Substitutions in a nanobody against a HipA domain protein

The target is a bacterial HipA N-terminal subdomain 1 domain-containing protein: MKLLEEITTFPEGPRLTLERQYGIGSAEAFYENAVRRPDGIQQALGIDQAELDRLQRTVEGYLAPDFVERCRQPVVRRPRGALSPSDYPLRRKAQASASSP

The starting nanobody, numbered sequentially along its chain, is: QVQLVETGGGLVQPGGSLRLSCTASGFDISFSDLTWYRQAPGKQRELVAVIRGVDDETNYTDSVRGRFTISRDNTKNMVYLQMNSLKPEDTAVYYCNVFWRDSWGQGTQVTVSS

In silico complex, binder last:
């Protein structure tokens, strides 16, 4: 998993909006939402599809090619393996909500 | 500020049910992957359930699969954990979280005993 804050070419304004207002902090979560729910992300960030395409390209190089391919395929419901902590890693630094800058 | 607050815990008999609620404030949960964790006394906190932001797909740890249901209501900015067929081993403090955030609330205590 790749945090948006680690992608220095990702614009700070959209990143902070995604993180603080929508709880999206990873390139994977952003990319999959941008592909599957483009209208929602456009509305959330106040951008058009051309800008969304540019943001998607910015993160795509940090994503596994297999992940990118799966995002572009239709969702297929199937039984899954056991849920693992490694499936949902948390932000490395603790960030108390009361102590935000 | 981003806050997630857990409620709905309590004391319940084996075989009983509880519905936990998690109220989000300071952000919109519509796109977030949302999780429930639990921590029993003397044990490490464990991931229990997830609901994906993008498509509402759910997954569960094996010990609760078929008994617990995670869901969300984006209009109320809330996430839920319906817990059925409760067992003594489900006794724990339950926490909700956004998967990328390493910041925890007080949680809500669930105690299953006869």
């Amino acid at each position: 998993m790749k945090l948006l804050e680690e992608i220095t070419t990702f614009p700070e304004g959209p990143r902070l909006t995604l993180e603080r207002q929508y709880g999206i902090g990873s390139a994977e979560a952003f990319y999959e939402n941008a592909v599957r729910r483009p209208d929602g992300i456009q509305q959330a960030l106040g951008i058009d599809q051309a800008e969304l395409d540019r943001l998607q390209r910015t993160v795509e190089g940090y994503l596994a090619p297999d992940f990118v391919e799966r995002c572009r395929q239709p969702v297929v419901r199937r039984p899954r393996g056991a849920l693992s902590p490694s499936d949902y890693p948390l932000r490395r630094k603790a960030q108390a909500s009361a102590s935000s800058p | 500020q981003v806050q997630l607050v857990e409620t709905g815990g309590g004391l319940v008999q084996p075989g009983g049910s509880l519905r936990l609620s998690c109220t989000a404030s300071g952000f919109d949960i519509s796109f977030s992957d949302l999780t429930w964790y639990r921590q029993a006394p003397g044990k490490q906190r464990e991931l229990v359930a997830v609901i994906r932001g993008v498509d509402d797909e759910t997954n569960y740890t094996d010990s609760v699969r078929g008994r617990f249901t995670i869901s969300r209501d984006n209009t109320k900015n809330m996430v839920y954990l319906q817990m059925n067929s409760l067992k003594p081993e489900d006794t724990a403090v339950y926490y909700c979280n956004v998967f990328w955030r390493d910041s925890w609330g007080q949680g809500t205590q669930v105690t299953v005993s006869s």

All structures and binding effects here are computed, not measured.

If the binder carried R52H, would its predicted binding get stronger? R52, in CDR2, forms a salt bridge with target E32 and lies near the like-charged target R36.

Prediction: No, it would weaken. The mutant has no reliable pose, but a mostly neutral histidine probably cannot keep the bridge.

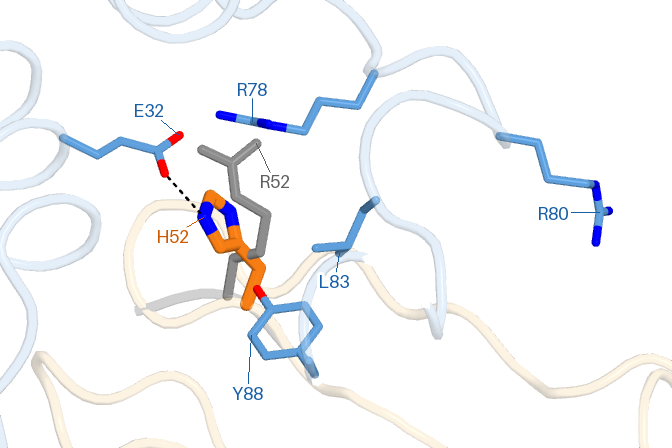
R52H near target E32, R78 and Y88, with the old side chain gray, the new one orange and target residues blue. Throughout, dashed lines are the polar contacts of just the one model drawn; the text goes by what most predictions agree on, which may be fewer bonds.

Is the R101K mutant expected to bind more strongly than the parent sequence? R101, in CDR3, only grazes target L90 and R91.

Prediction: No, it is equivalent and is not kept. Lysine still brushes target R91, and preserving the charge at this marginal contact seems to change little.

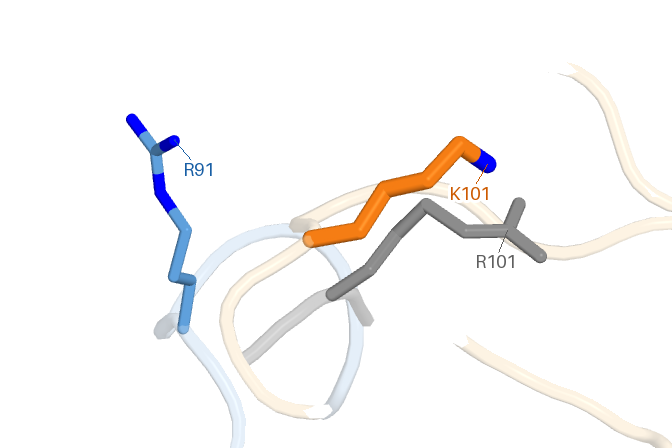
R101K beside target R91.

Is my colleague right to expect poorer binding from V50E? V50, in CDR2, rests against target L83 and Y88.

Prediction: Yes, binding is poorer. Glutamate keeps both contacts and adds a hydrogen bond to target Y88, which may not repay the cost of partly burying a charge.

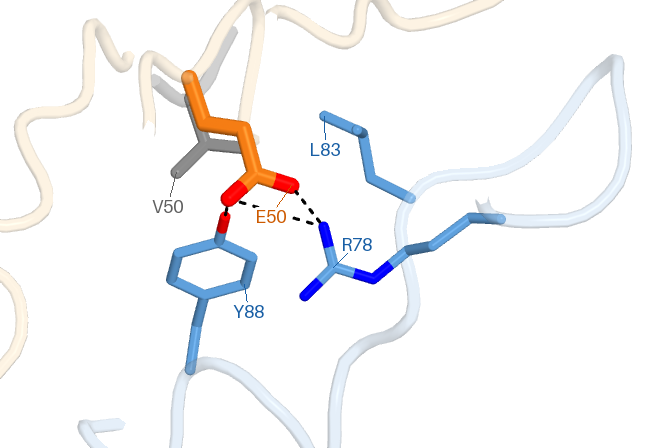
V50E with target R78, L83 and Y88.

Does V54A/F99L make a better or a worse predicted binder? V54, in CDR2, meets target E32, N33 and R36 on a helix, while F99, in CDR3, touches target M1, Y88 and P89.

Prediction: A better binder, which becomes the parent sequence. A54 keeps the helix contacts, and L99 keeps target M1 and Y88. Binder F31 gains a backbone hydrogen bond to target N33, and binder W100 reaches target M1. Together, the smaller side chains may let the loops settle closer.

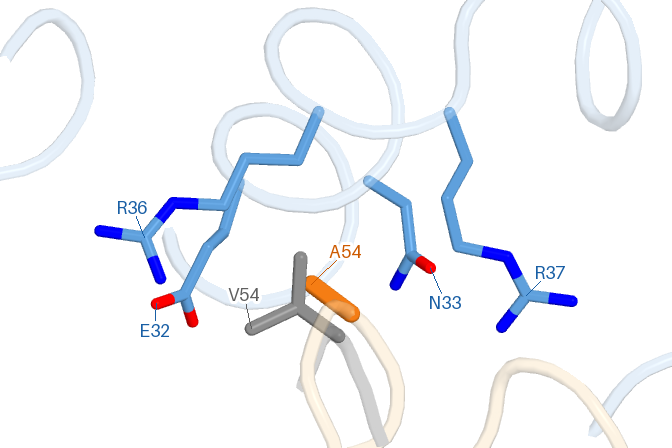
V54A against target E32, N33, R36 and R37.

Is predicted binding gained or reduced with V50S/R52E? In the parent sequence, V50 touches target Y88, and R52 pairs with target E32 near the positive target R78.

Prediction: Greatly reduced, with no dependable pose. Glutamate probably repels target E32 and serine offers less nonpolar surface, but their effects cannot be separated.

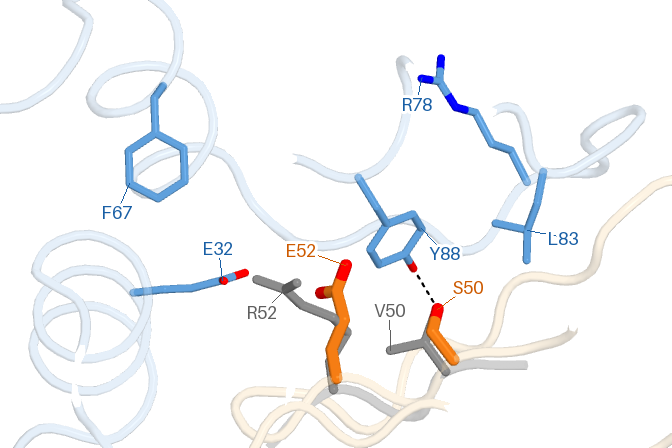
V50S/R52E with target E32, R78, L83 and Y88.

Would F27Y strengthen modelled binding? F27, in CDR1, lies against target Q21 and G23.

Prediction: No, it would weaken sharply. Tyrosine keeps those neighbors and adds target Y22, while binder V98 loses target G23. The hydroxyl may fit poorly, though the contacts hardly explain so large a loss.

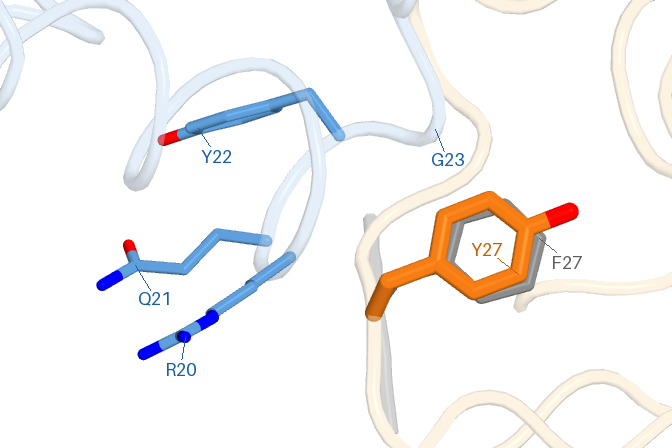
F27Y beside target Q21, Y22 and G23.

Is the R52P mutant a stronger predicted binder than the parent sequence? It replaces the arginine paired with target E32.

Prediction: No, weaker. Proline touches target Y88 instead, and binder L99 loses target M1. The missing salt bridge is a likely cause, and proline may also strain the loop.

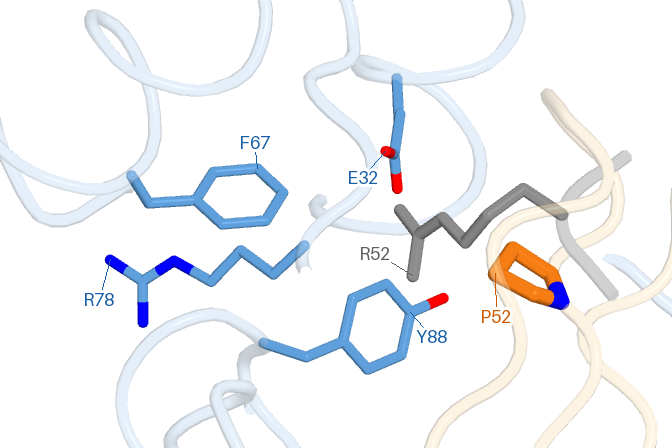
R52P with target E32, R78 and Y88.

Is D33Q predicted to bind more poorly, as my colleague suspects? D33, in CDR1, makes only glancing contact with target A29.

Prediction: Yes, far more poorly, and no trustworthy pose emerges. That faint contact does not explain the loss; aspartate may instead support the binder's own loop structure.

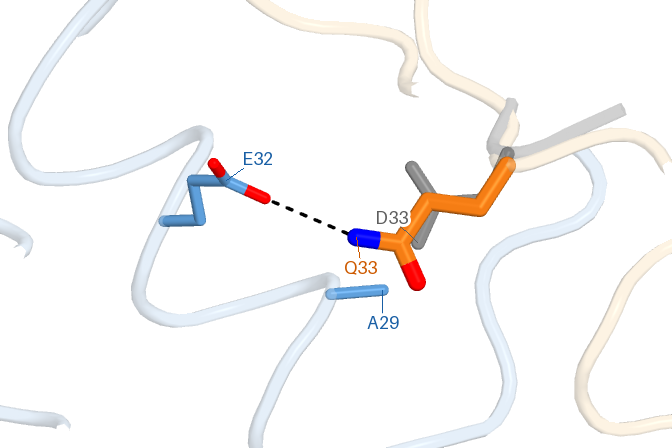
D33Q near target A29 and E32.

Would you expect R52K to give a better or a worse binder? The arginine bridges to target E32 but also sits near the like charge of target R78.

Prediction: A better binder, and K52 is carried forward. Lysine keeps the bridge without the close approach to target R78, and binder D55 no longer sits near target E32. Less repulsion is the likely benefit.

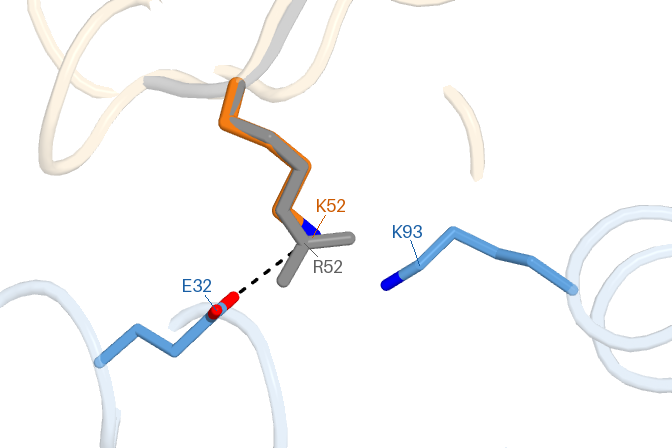
R52K with target E32 and K93, the old binder laid onto the new pose.

Does computed binding rise or fall with F31E/T58H? F31, in CDR1, nestles among target Y22, I24, N33, R37, G40 and I41, while T58, in CDR2, has no lasting target contact.

Prediction: It falls steeply, and the mutant cannot be placed reliably. Trading a ring for a charge in a largely hydrophobic pocket is the likelier cause, although neither substitution is tested alone.

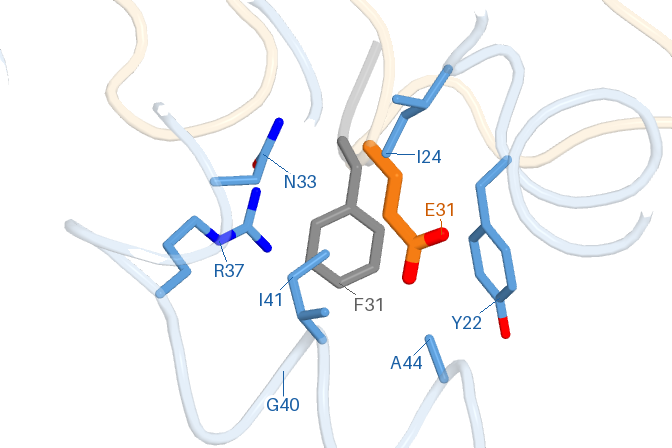
F31E laid onto the earlier design's pose, among target Y22, I24, N33, R37 and I41.

If the binder carried the reversion L99F, would predicted binding strengthen? In the current parent sequence, L99 has no consistent target contact.

Prediction: No, it would weaken. Phenylalanine touches target M1 and Y88, so the contacts do not explain the loss. The result does suggest that leucine contributed to the earlier paired gain.

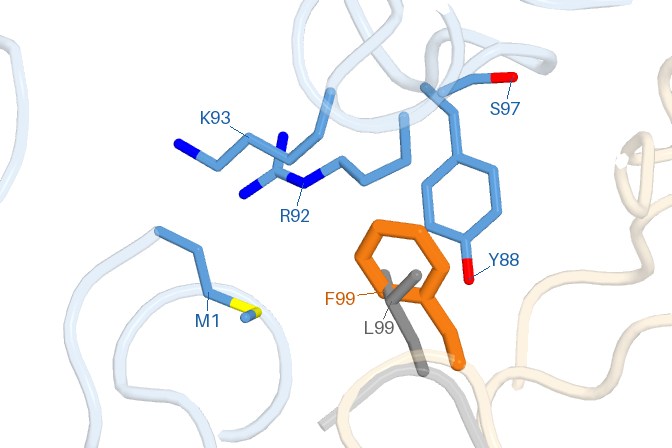
L99F beside target M1 and Y88.

Is the S32A mutant expected to bind more strongly than the parent sequence? S32, in CDR1, hydrogen-bonds to the backbone of target Y22.

Prediction: Yes, more strongly, and A32 is kept. Alanine sits against target G23, binder D55 reaches target V75, and binder E57 gains a salt bridge with target R78. A small shift in seating may outweigh the lost hydrogen bond.

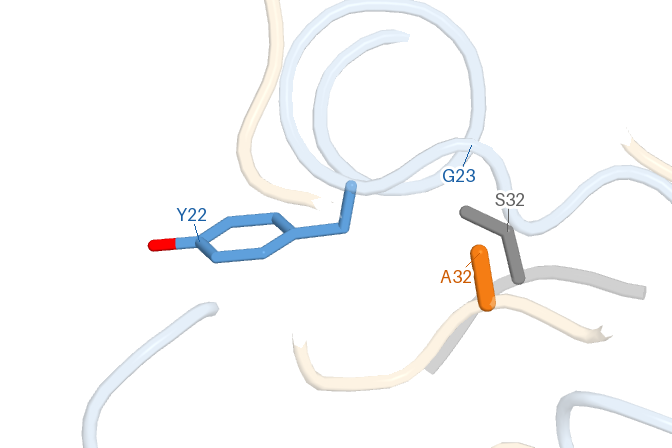
S32A beside target Y22 and G23.

Is my colleague right that N59G/L99W should lower modelled binding? N59, in CDR2, touches target L83, and L99 now rests on target M1 and Y88.

Prediction: Yes, it is lower. Tryptophan adds target S26 and P89, hydrogen-bonding to the latter's backbone, but glycine only skims target G81, L83 and P85. Binder D55 loses a salt bridge with target R78. Either the added bulk or a looser CDR2 could be responsible.

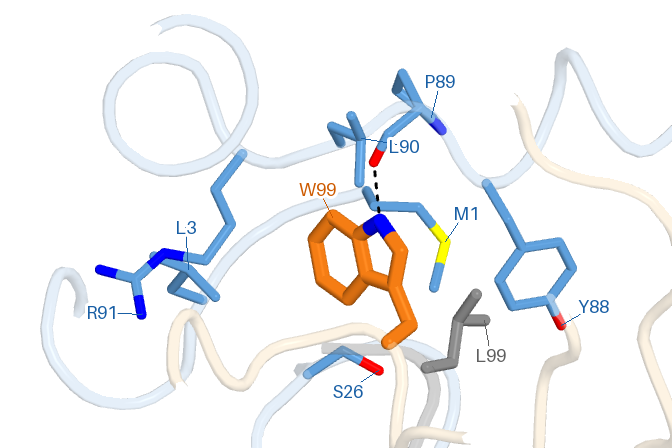
L99W with target M1, S26, Y88 and P89.

Does N59D/L99P make the predicted binder better or worse? Again, N59 starts against target L83, and L99 against target M1 and Y88.

Prediction: Neither; it is comparable, and the parent sequence stays. D59 keeps target L83, and P99 keeps only target Y88. New packing, including binder T35 on target Y88, may offset the lost bridge between binder E57 and target R78.

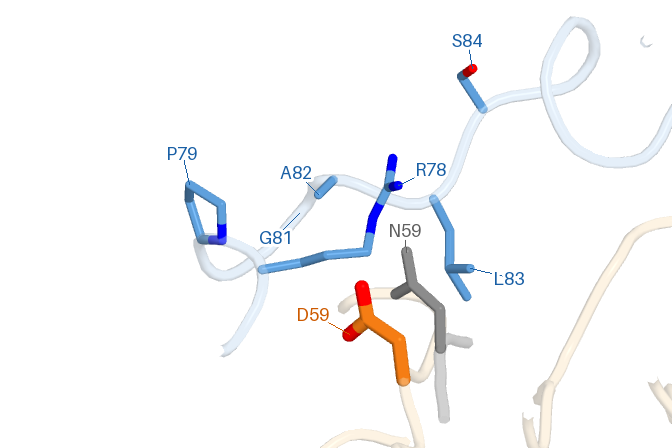
N59D near target R78, G81 and L83.

Is predicted binding gained or reduced with N59F? This substitution changes only the asparagine lying against target L83.

Prediction: Neither, so N59 remains. Phenylalanine touches target L83 and Y88, while binder W104 loses target L90. The position appears tolerant, with little to gain from extra nonpolar surface.

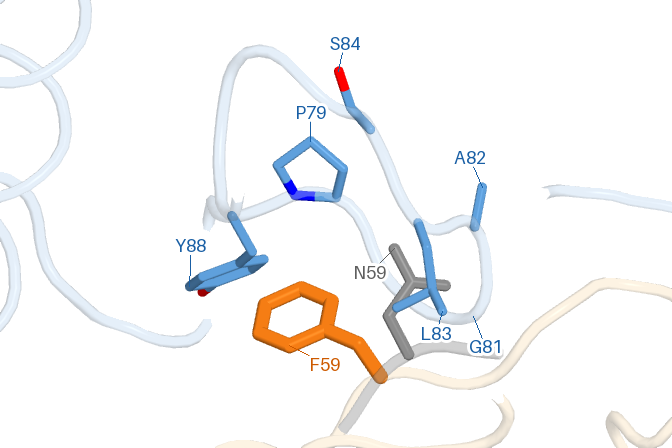
N59F with target L83 and Y88.

Would D33E strengthen computed binding? Binder D33 now lies near the like-charged target E32.

Prediction: No, it would weaken. Glutamate just brushes target A29, and binder R72 approaches the positive target R37. Since glutamine also fares poorly, a longer side chain seems unwelcome here, charged or not.

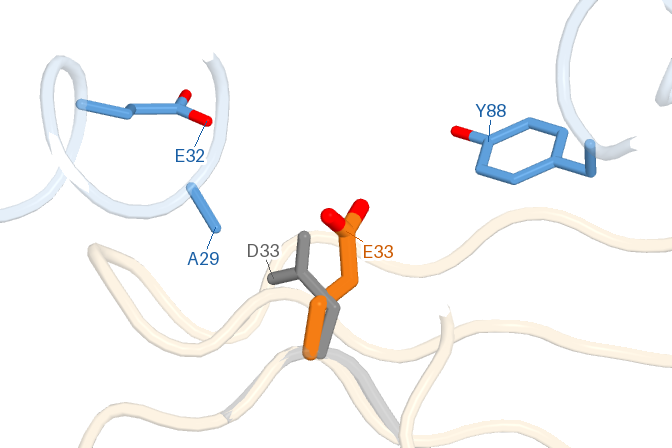
D33E near target A29, E32 and Y88.

Is the A32S/A54G mutant a stronger predicted binder than the parent sequence? A32 touches target G23, and A54 lies against target E32, N33 and R36.

Prediction: No, far weaker. Serine regains its hydrogen bond to target Y22, but glycine gives up the helix packing and merely grazes target R37. Binder S30, F31 and D55 lose their respective contacts with target R37, I41 and R78. Serine was already the less favored residue at 32, and glycine may add to the loss by loosening CDR2.

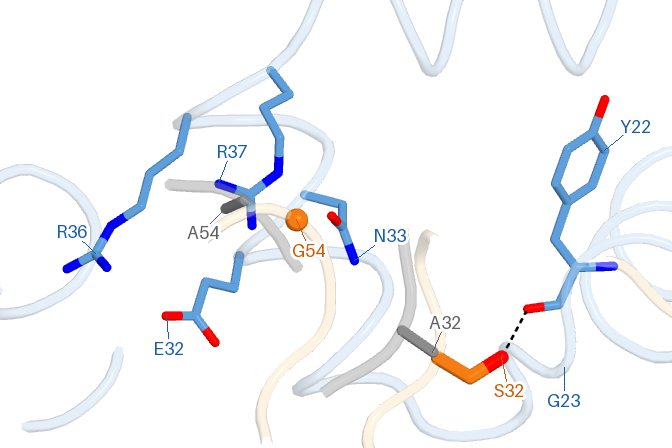
A32S/A54G with target Y22, G23, E32, N33, R36 and R37.

The best design carries S32A/R52K/V54A/F99L and is predicted to bind far better than the start: QVQLVETGGGLVQPGGSLRLSCTASGFDISFADLTWYRQAPGKQRELVAVIKGADDETNYTDSVRGRFTISRDNTKNMVYLQMNSLKPEDTAVYYCNVLWRDSWGQGTQVTVSS

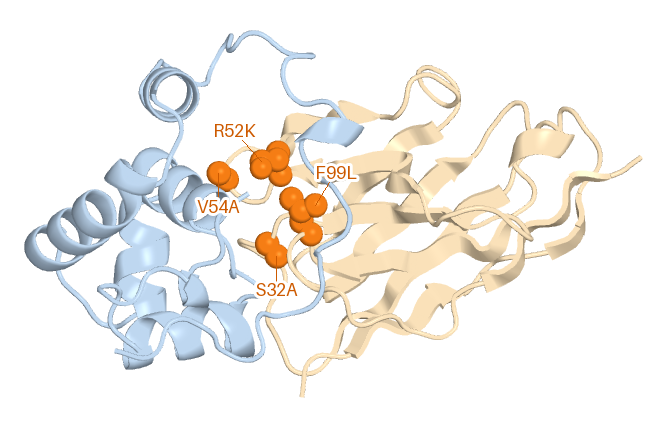
The final complex, with the target pale blue, the binder pale orange and side chains that differ from the start as orange spheres.

The predictions favor a binder that fills the pocket around target Y22, I24 and I41 with F31 and lays F27, without an added hydroxyl, against target Q21 and G23. Binder W100 also packs around target G23, while binder D28, S30 and G53 supply backbone hydrogen bonds, though none of these was varied. Position 52 favors a positive charge facing target E32, lysine more than arginine, and the binder's acidic D55 and E57 pair with target R78.

Elsewhere the models prefer modest side chains: alanine at 32, aspartate at 33, valine at 50, leucine over an aromatic ring at 99, and alanine at 54, the last tested only in pairs. Position 59 tolerates some change. They disfavor acidic residues at the hydrophobic contacts of 31 and 50, loss of the positive charge at 52, a longer residue at 33, and probably glycine at 54.